A minibinder against a KTSC domain-containing protein

The starting design was a 93-residue minibinder that lay with one strand and one helix against its target, a KTSC domain-containing protein from Alphaproteobacteria. All structures and binding outcomes described here were computed rather than measured.

Target sequence: MPEVISSVIQQIEYEAGARKLHVMFRETGAYTYYGVPRSVYEAFLNAPSIGQFFNERIRDRYPTERRD

Starting design: MSRKEKERRIQRAKRIVARLLRKLMALLDPGSEMTIRLIINGDTMTYHIIFKGLSKKQKKRARRLLRKAREELKEHPDLVSITMKFEGEEENQ

The predicted pose of the binder on its target:
């Protein structure tokens, strides 16, 4: 299976000034994405499917660090 | 309530919140900050909105926007919870 298998997103936190997006997955933990524009975050919260938006627009598009 | 009806209410509630968040983000100046934490628990969505560095005028506008959104959300009482907090120092005087 490719790495497109993802856990349910439980929590999203965005620091608008720092443009840092934190995403907490139920089974894989939390990750921080850097340099995420406010418009992308707004679209993320508005998405009909938060999981699909993440996979298509966030994953592998921003510098990322595991949080823990 | 049917599952389809509940799903429609969730989507309508999400659109109301999305409009609120867009308007709140439009209030921000250089030097002010907004943190939005969304917690998803089943069909319940909890939004914690934290501001830092807003002026008194901006805080008043933010409260008015939240009040208006809450009026619209009264038709969806168990689906969305929103809290708003103002942290940090405003240069006062």
């Amino acid at each position: 299976m490719p790495e497109v298998i993802s856990s349910v997103i439980q929590q999203i936190e965005y620091e608008a000034g720092a443009r840092k997006l934190h995403v907490m997955f139920r089974e894989t933990g939390a990750y921080t994405y850097y340099g995420v524009p406010r418009s992308v975050y707004e679209a993320f919260l508005n998405a009909p499917s938060i999981g699909q938006f993440f996979n298509e627009r966030i994953r592998d598009r921003y510098p990322t660090e595991r949080r823990d | 309530m049917s599952r389809k009806e509940k799903e429609r209410r969730i989507q309508r509630a999400k659109r109301i919140v999305a409009r609120l968040l867009r308007k709140l983000m439009a209030l921000l100046d250089p030097g002010s900050e907004m943190t939005i934490r969304l917690i998803i628990n089943g069909d319940t969505m909890t939004y914690h909105i934290i501001f830092k560095g807003l002026s008194k005028k901006q805080k008043k506008r933010a409260r008015r926007l939240l009040r208006k959104a809450r009026e619209e959300l009264k038709e969806h009482p168990d689906l969305v919870s929103i809290t708003m907090k103002f942290e940090g120092e405003e240069e006062n005087q």

The binder's first strand paired with the target through backbone hydrogen bonds, running from binder Met34, Ile36, Leu38 and Ile40 to target Ala16, Tyr14, Ile12 and Gln10, respectively. Alongside it, the binder's first helix set Ala18, Arg22 and Met25 against Asn46, Glu42 and Arg38 of a target helix. Each variant was made from, and compared with, the best design so far, here called the working design.

The substitution I36K replaced a strand isoleucine that rested on target Tyr41. Next to the working design, the variant was predicted to bind far worse, and it was set aside. It could not be placed reliably on the target. A plausible reason is the cost of burying a charge where a nonpolar side chain had met an aromatic ring.

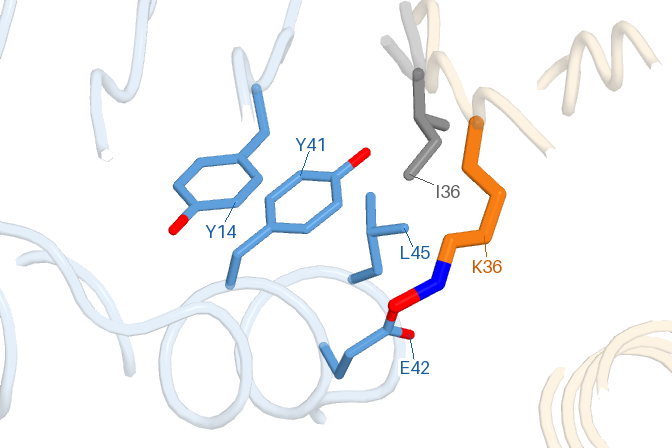
I36K near target Tyr14, Tyr41, Glu42 and Leu45, with the old side chain gray, the new one orange and target residues blue. These views use one predicted model apiece and draw its polar contacts as dashes; the text follows the consensus of the predictions, so the two can differ.

R22K and L38P were made together. Binder Arg22 had formed a salt bridge with target Glu42, and Leu38 had paired with target Ile12. The combination was a predicted loss for binding and was not kept. No dependable bound arrangement emerged. Proline lacks the amide hydrogen used in strand pairing, which made it the likelier cause, although this variant alone could not separate the two substitutions.

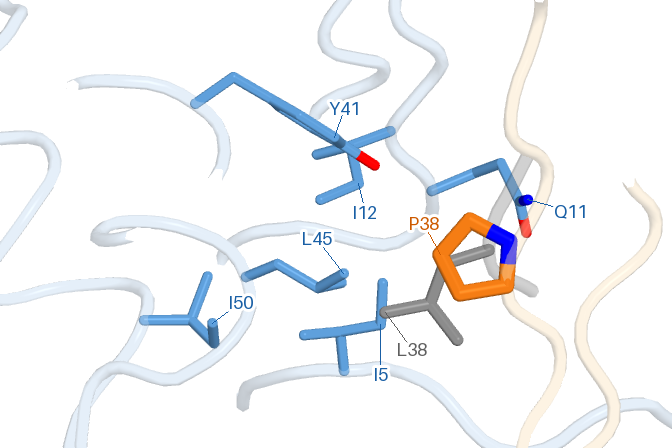
L38P among target Ile5, Gln11, Ile12, Tyr41, Leu45 and Ile50.

R22K was then made alone, again replacing the partner of target Glu42. Modelled in complex with the target, the variant seemed no different as a binder, and arginine stayed. Lysine still touched Glu42 but formed no salt bridge, so that particular bond appeared dispensable. This also pointed to proline as the source of the preceding loss.

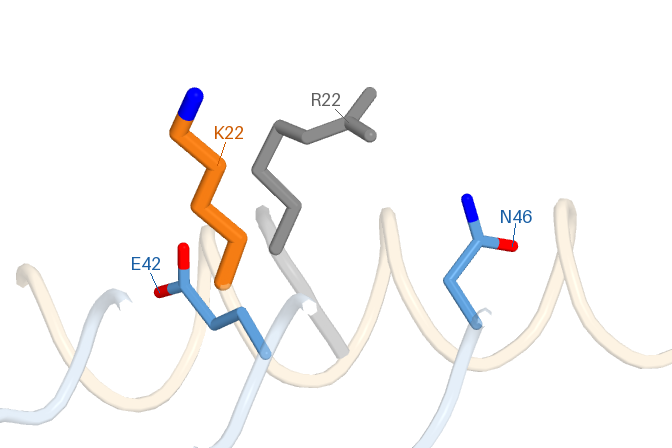
R22K beside target Glu42 and Asn46.

M25F and I36V changed a helix methionine that touched target Arg38 and the strand isoleucine on target Tyr41. With both, computed binding came out far stronger, and this variant became the working design. Binder Phe25 reached target Ala16, Arg38, Tyr41 and Glu42, while Val36 kept the isoleucine's contacts. Elsewhere, binder Ile10 met target Val4 and Ile5, and binder Ile40 also met Ile5. The broad ring probably filled the space beside the target helix more fully, but the gain could be assigned only to the pair.

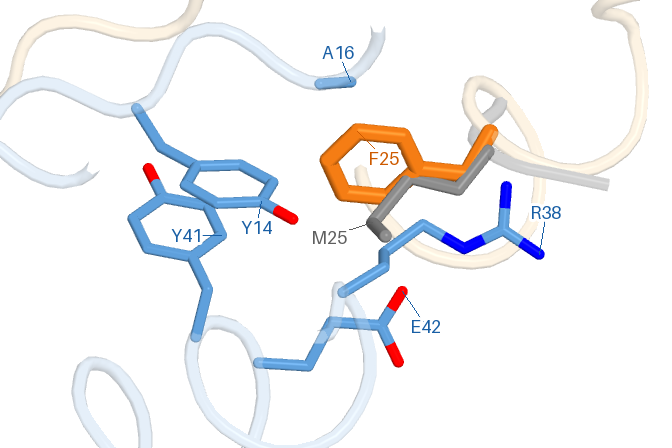
M25F among target Tyr14, Ala16, Arg38, Tyr41 and Glu42.

E33D shortened a glutamate of the binder's first strand that had no lasting contact with the target. With it applied, predicted binding was enhanced, and the substitution was carried forward. Asp33 formed a hydrogen bond to the backbone of target Gly17, while a contact between binder Asp43 and target Val4 disappeared. The shorter, less mobile side chain presumably held its carboxylate in a better place for that bond.

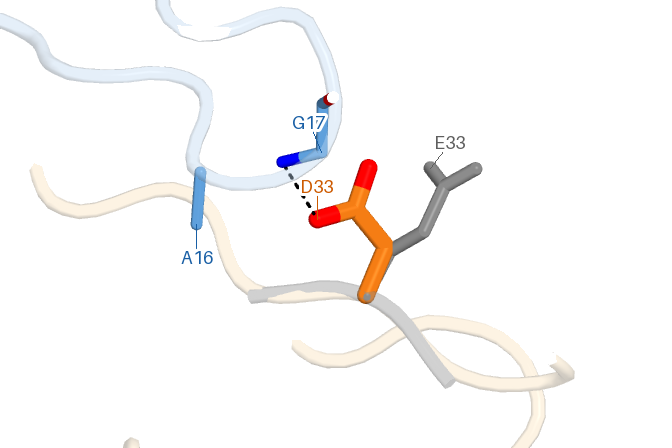
E33D beside target Ala16 and Gly17.

L38G removed the side chain of a leucine that paired with target Ile12 and by now also leaned on target Leu45. Compared with the working design, the variant was predicted to bind far worse and was discarded. The backbone pairing survived, and binder Val36 and Tyr47 gained contacts with target Tyr41 and Leu45, respectively. However, position 38 no longer touched Leu45, and binder Ile40 lost a backbone hydrogen bond to target Arg26. In this design, glycine probably left a gap that its neighbours could not adequately close.

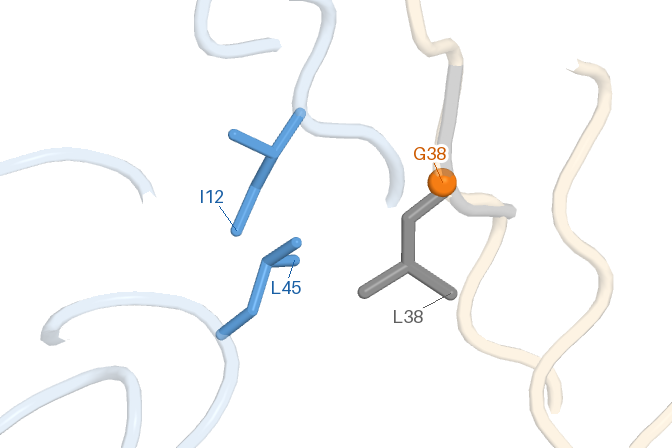
L38G beside target Ile12 and Leu45.

E75D altered a binder loop residue that lay clear of the target. It was computed to be binding-neutral and was not adopted. Aspartate kept the charge and likewise found no partner.

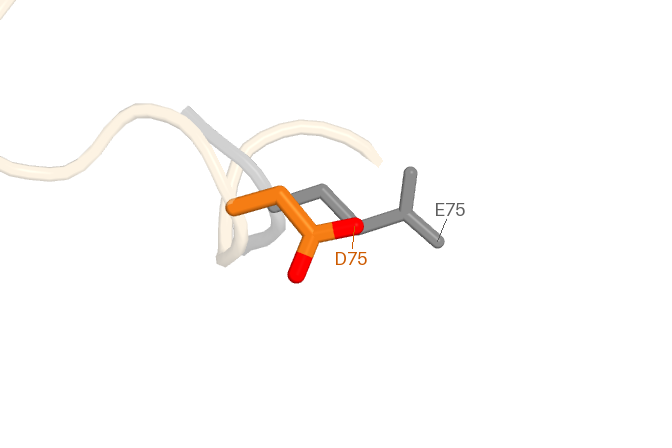
E75D, with no target residue near enough to be drawn.

F25I replaced the ring that lay among target Tyr14, Ala16, Arg38, Tyr41 and Glu42. In the modelled complex, the variant appeared a far weaker binder, so phenylalanine remained. Isoleucine retained only the Arg38 contact. Binder Ile40 also lost its bond to target Arg26, though binder Leu38 gained packing against target Ile12. Nonpolar character alone was apparently insufficient at position 25, where the reach and flat face of the ring seemed to matter.

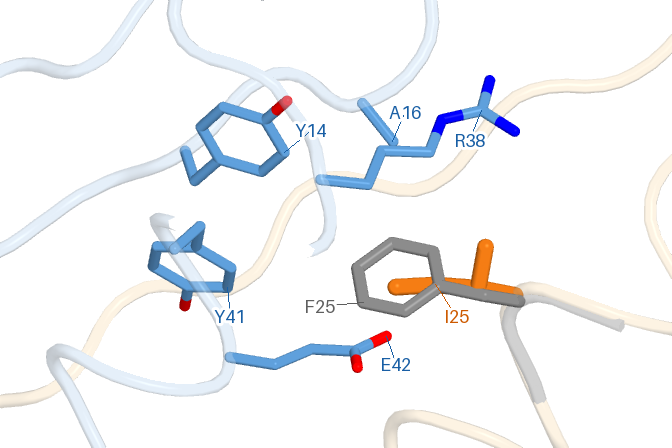
F25I among target Tyr14, Ala16, Arg38, Tyr41 and Glu42.

G42A added a methyl group to a binder loop glycine that only grazed target Ile5. Predicted binding came out far weaker than for the working design, and glycine was retained. The variant had no well-defined position on the target, so contacts could not explain the loss. The loop may have needed a backbone conformation, or a close fit, that alanine could not accommodate.

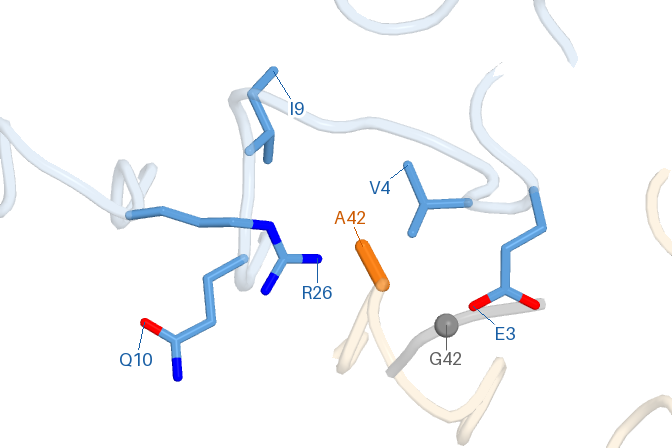
G42A, laid onto the earlier design's pose, near target Glu3, Val4, Ile9, Gln10 and Arg26.

L38K put a charged side chain in place of the leucine next to target Ile12 and Leu45. With this substitution, binding was expected to be reduced, and it was dropped. Lysine preserved both the backbone pairing and the Leu45 contact, but the bond from binder Ile40 to target Arg26 was lost. Its methylene groups could probably stand in for part of leucine, while its charge suited the nonpolar surroundings poorly.

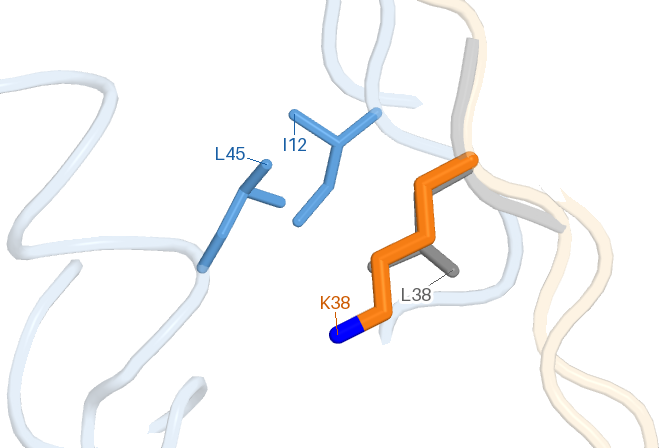
L38K beside target Ile12 and Leu45.

L21V shortened a helix leucine that made only glancing contact with target Tyr41 and Leu45. The variant was predicted to bind better than the working design and took its place. Val21 settled against target Leu45. Binder Gln11 gained a hydrogen bond to target Asn46, Arg22 regained its salt bridge with target Glu42, and the Val36 backbone bonded to target Tyr41. In exchange, binder Phe25 lost contact with target Tyr41 and Glu42, and Ile40 with target Arg26. Such scattered changes suggested that the smaller residue let the helix seat itself differently.

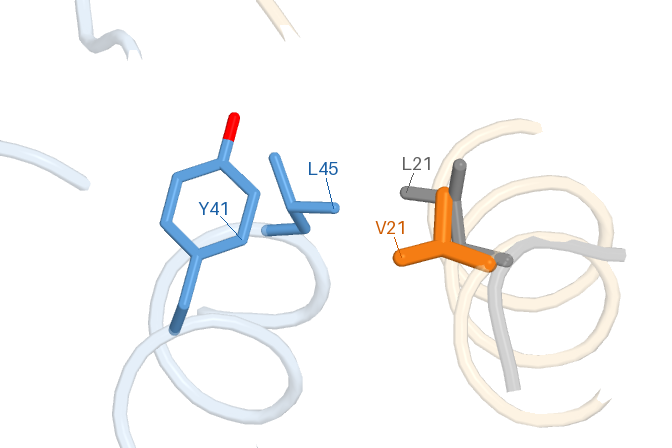
L21V beside target Tyr41 and Leu45.

S55T and K68E changed a loop serine and a lysine in the binder's second helix, neither of which engaged the target. The pair was neutral for predicted binding and was not kept. Neither new residue reached the target, although binder Phe25 recovered its contact with target Tyr41. Even a charge reversal seemed tolerable away from the interface.

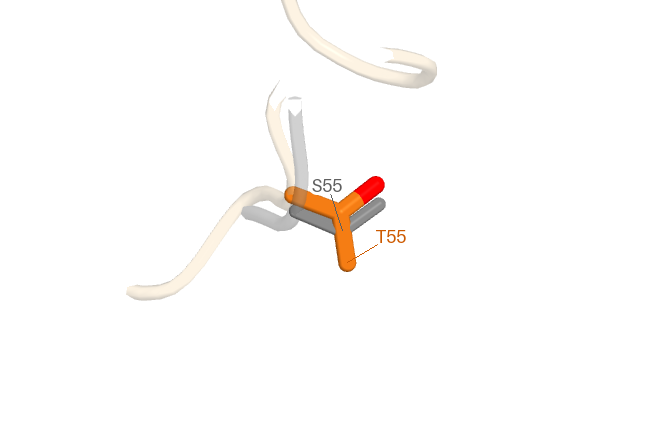
S55T, with no target residue close enough to be shown.

T35V and L38R replaced a strand threonine resting on target Glu13 and the leucine now packed against target Ile12 and Leu45. Modelled with the target, the variant seemed a weaker binder and was set aside. Val35 touched target Glu13 and Glu15, while the new arginine kept the backbone pairing but traded the leucine's packing for target Ile50. Among other shifts, binder Ala18 left target Asn46, and Val36 lost its hydrogen bond to target Tyr41. A charge at position 38 was again a plausible cause, but the effect of T35V was not isolated.

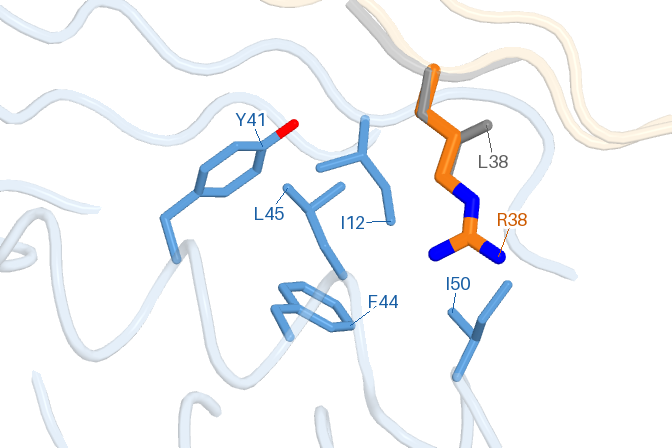
L38R among target Ile12, Tyr41, Phe44, Leu45 and Ile50.

L38G was made again, now with Val21 in the binder, removing the side chain that touched target Ile12 and Leu45. Computed binding came out about equal to that of the working design, which kept its leucine. Glycine retained only the backbone pairing. Binder Phe25 gained packing against target Tyr41 and Glu42, and Ile40 against target Ile9, while the binder's Arg22 salt bridge and hydrogen bonds to target Arg38 and Tyr41 were lost. The substitution had been very costly alongside Leu21, so valine may have allowed the interface to resettle around the gap.

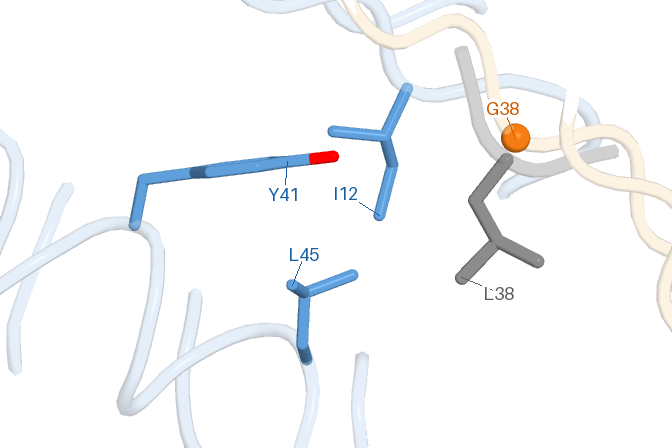
L38G near target Ile12, Tyr41 and Leu45.

K6R and K23R exchanged two lysines of the binder's first helix that had no regular partner on the target. With both applied, predicted binding was maintained, and the working design was unchanged. The arginines carried the same charge and also stayed out of the interface.

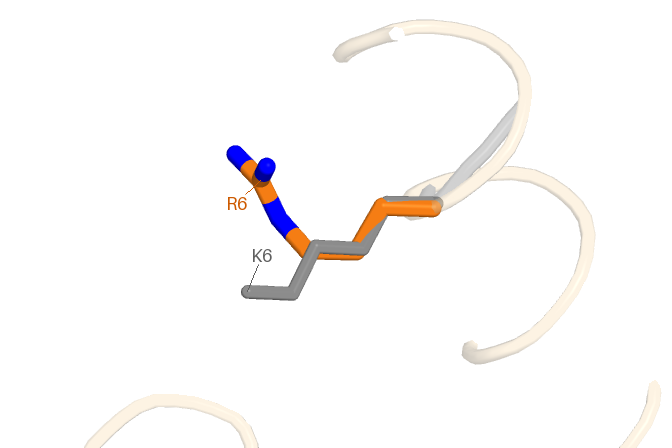
K6R, with no target residue within drawing range.

I10V trimmed a helix isoleucine that, in this working design, made no persistent contact with the target. The variant was predicted to bind about equally well and was not carried forward. Valine made no such contact either, suggesting that the earlier approach to target Val4 and Ile5 was not essential.

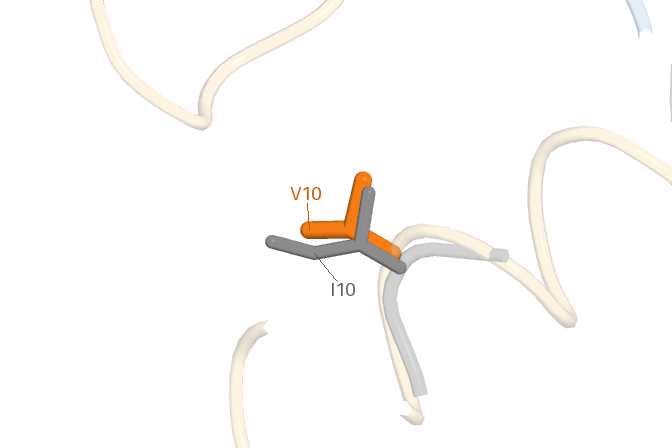
I10V, with no target residue near enough to appear.

R22N replaced the arginine that formed a salt bridge with target Glu42. It was a predicted loss for binding and was rejected. Asparagine still touched Glu42 but could form no salt bridge, and binder Arg15 lost a backbone hydrogen bond to target Asn46. Since lysine had been tolerated in the starting design without the bridge, the position probably benefited from a long, positive side chain more than from one exact bond.

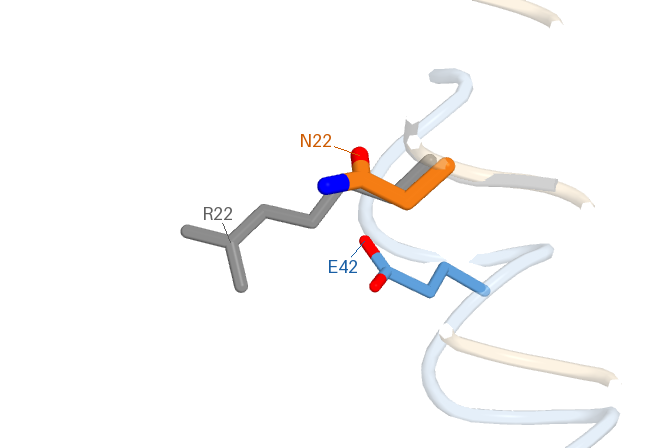
R22N beside target Glu42.

F25T and R37N changed the ring lying against target Tyr14, Ala16 and Arg38, and a strand arginine that touched target Gln11 and formed a salt bridge with target Glu13. As modelled, the variant appeared a far weaker binder and was not kept. Thr25 reached only target Arg38. Asn37 touched both of the arginine's partners and hydrogen-bonded to target Gln11, but the salt bridge was gone, as were polar links from binder Gln11, Arg22 and Val36 to the target helix. Loss of the ring was a likely contributor, given F25I, although R37N may have shared the cost.

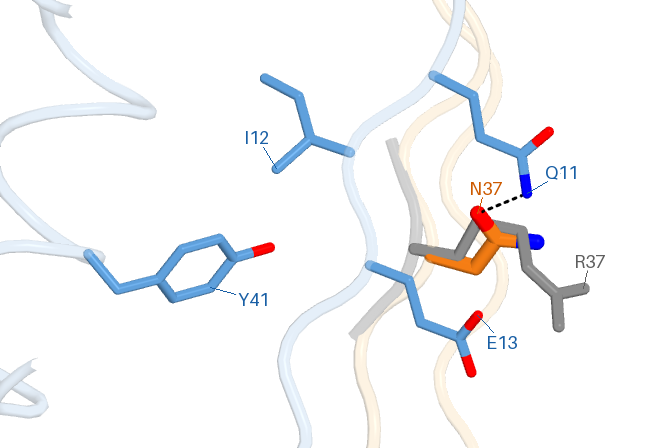
R37N near target Gln11, Ile12, Glu13 and Tyr41.

The best design overall carried L21V, M25F, E33D and I36V. It was predicted to bind far better than the starting design, and its interface was modelled with confidence.

Final design: MSRKEKERRIQRAKRIVARLVRKLFALLDPGSDMTVRLIINGDTMTYHIIFKGLSKKQKKRARRLLRKAREELKEHPDLVSITMKFEGEEENQ

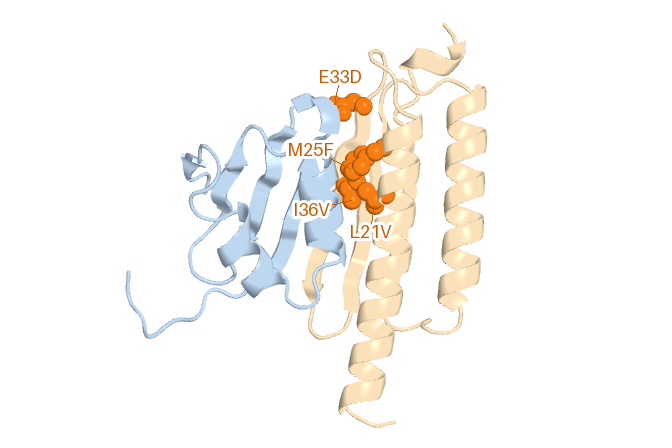
The whole final complex, with the target pale blue, the binder pale orange and the side chains that differ from the start as orange spheres.

Against this target, the predictions favoured a binder strand that paired through positions 34, 36, 38 and 40 with the target backbone from Gln10 to Ala16, together with a helix covering the neighbouring target helix. On the binder helix they favoured an aromatic ring at 25, near target Tyr14, Ala16 and Arg38, a compact valine at 21 against target Leu45, and a long, positive side chain at 22 facing target Glu42. On the strand they favoured aspartate at 33 for the backbone of target Gly17, a branched nonpolar residue at 36 on target Tyr41, and leucine at 38 against target Ile12 and Leu45, with glycine tolerated there only once Val21 was present.

The predictions disfavoured positive charge at binder positions 36 and 38, proline in the pairing strand, a smaller side chain in place of the ring at 25, and even alanine in place of the loop glycine at 42. The substitutions tried away from the interface made little difference to predicted binding.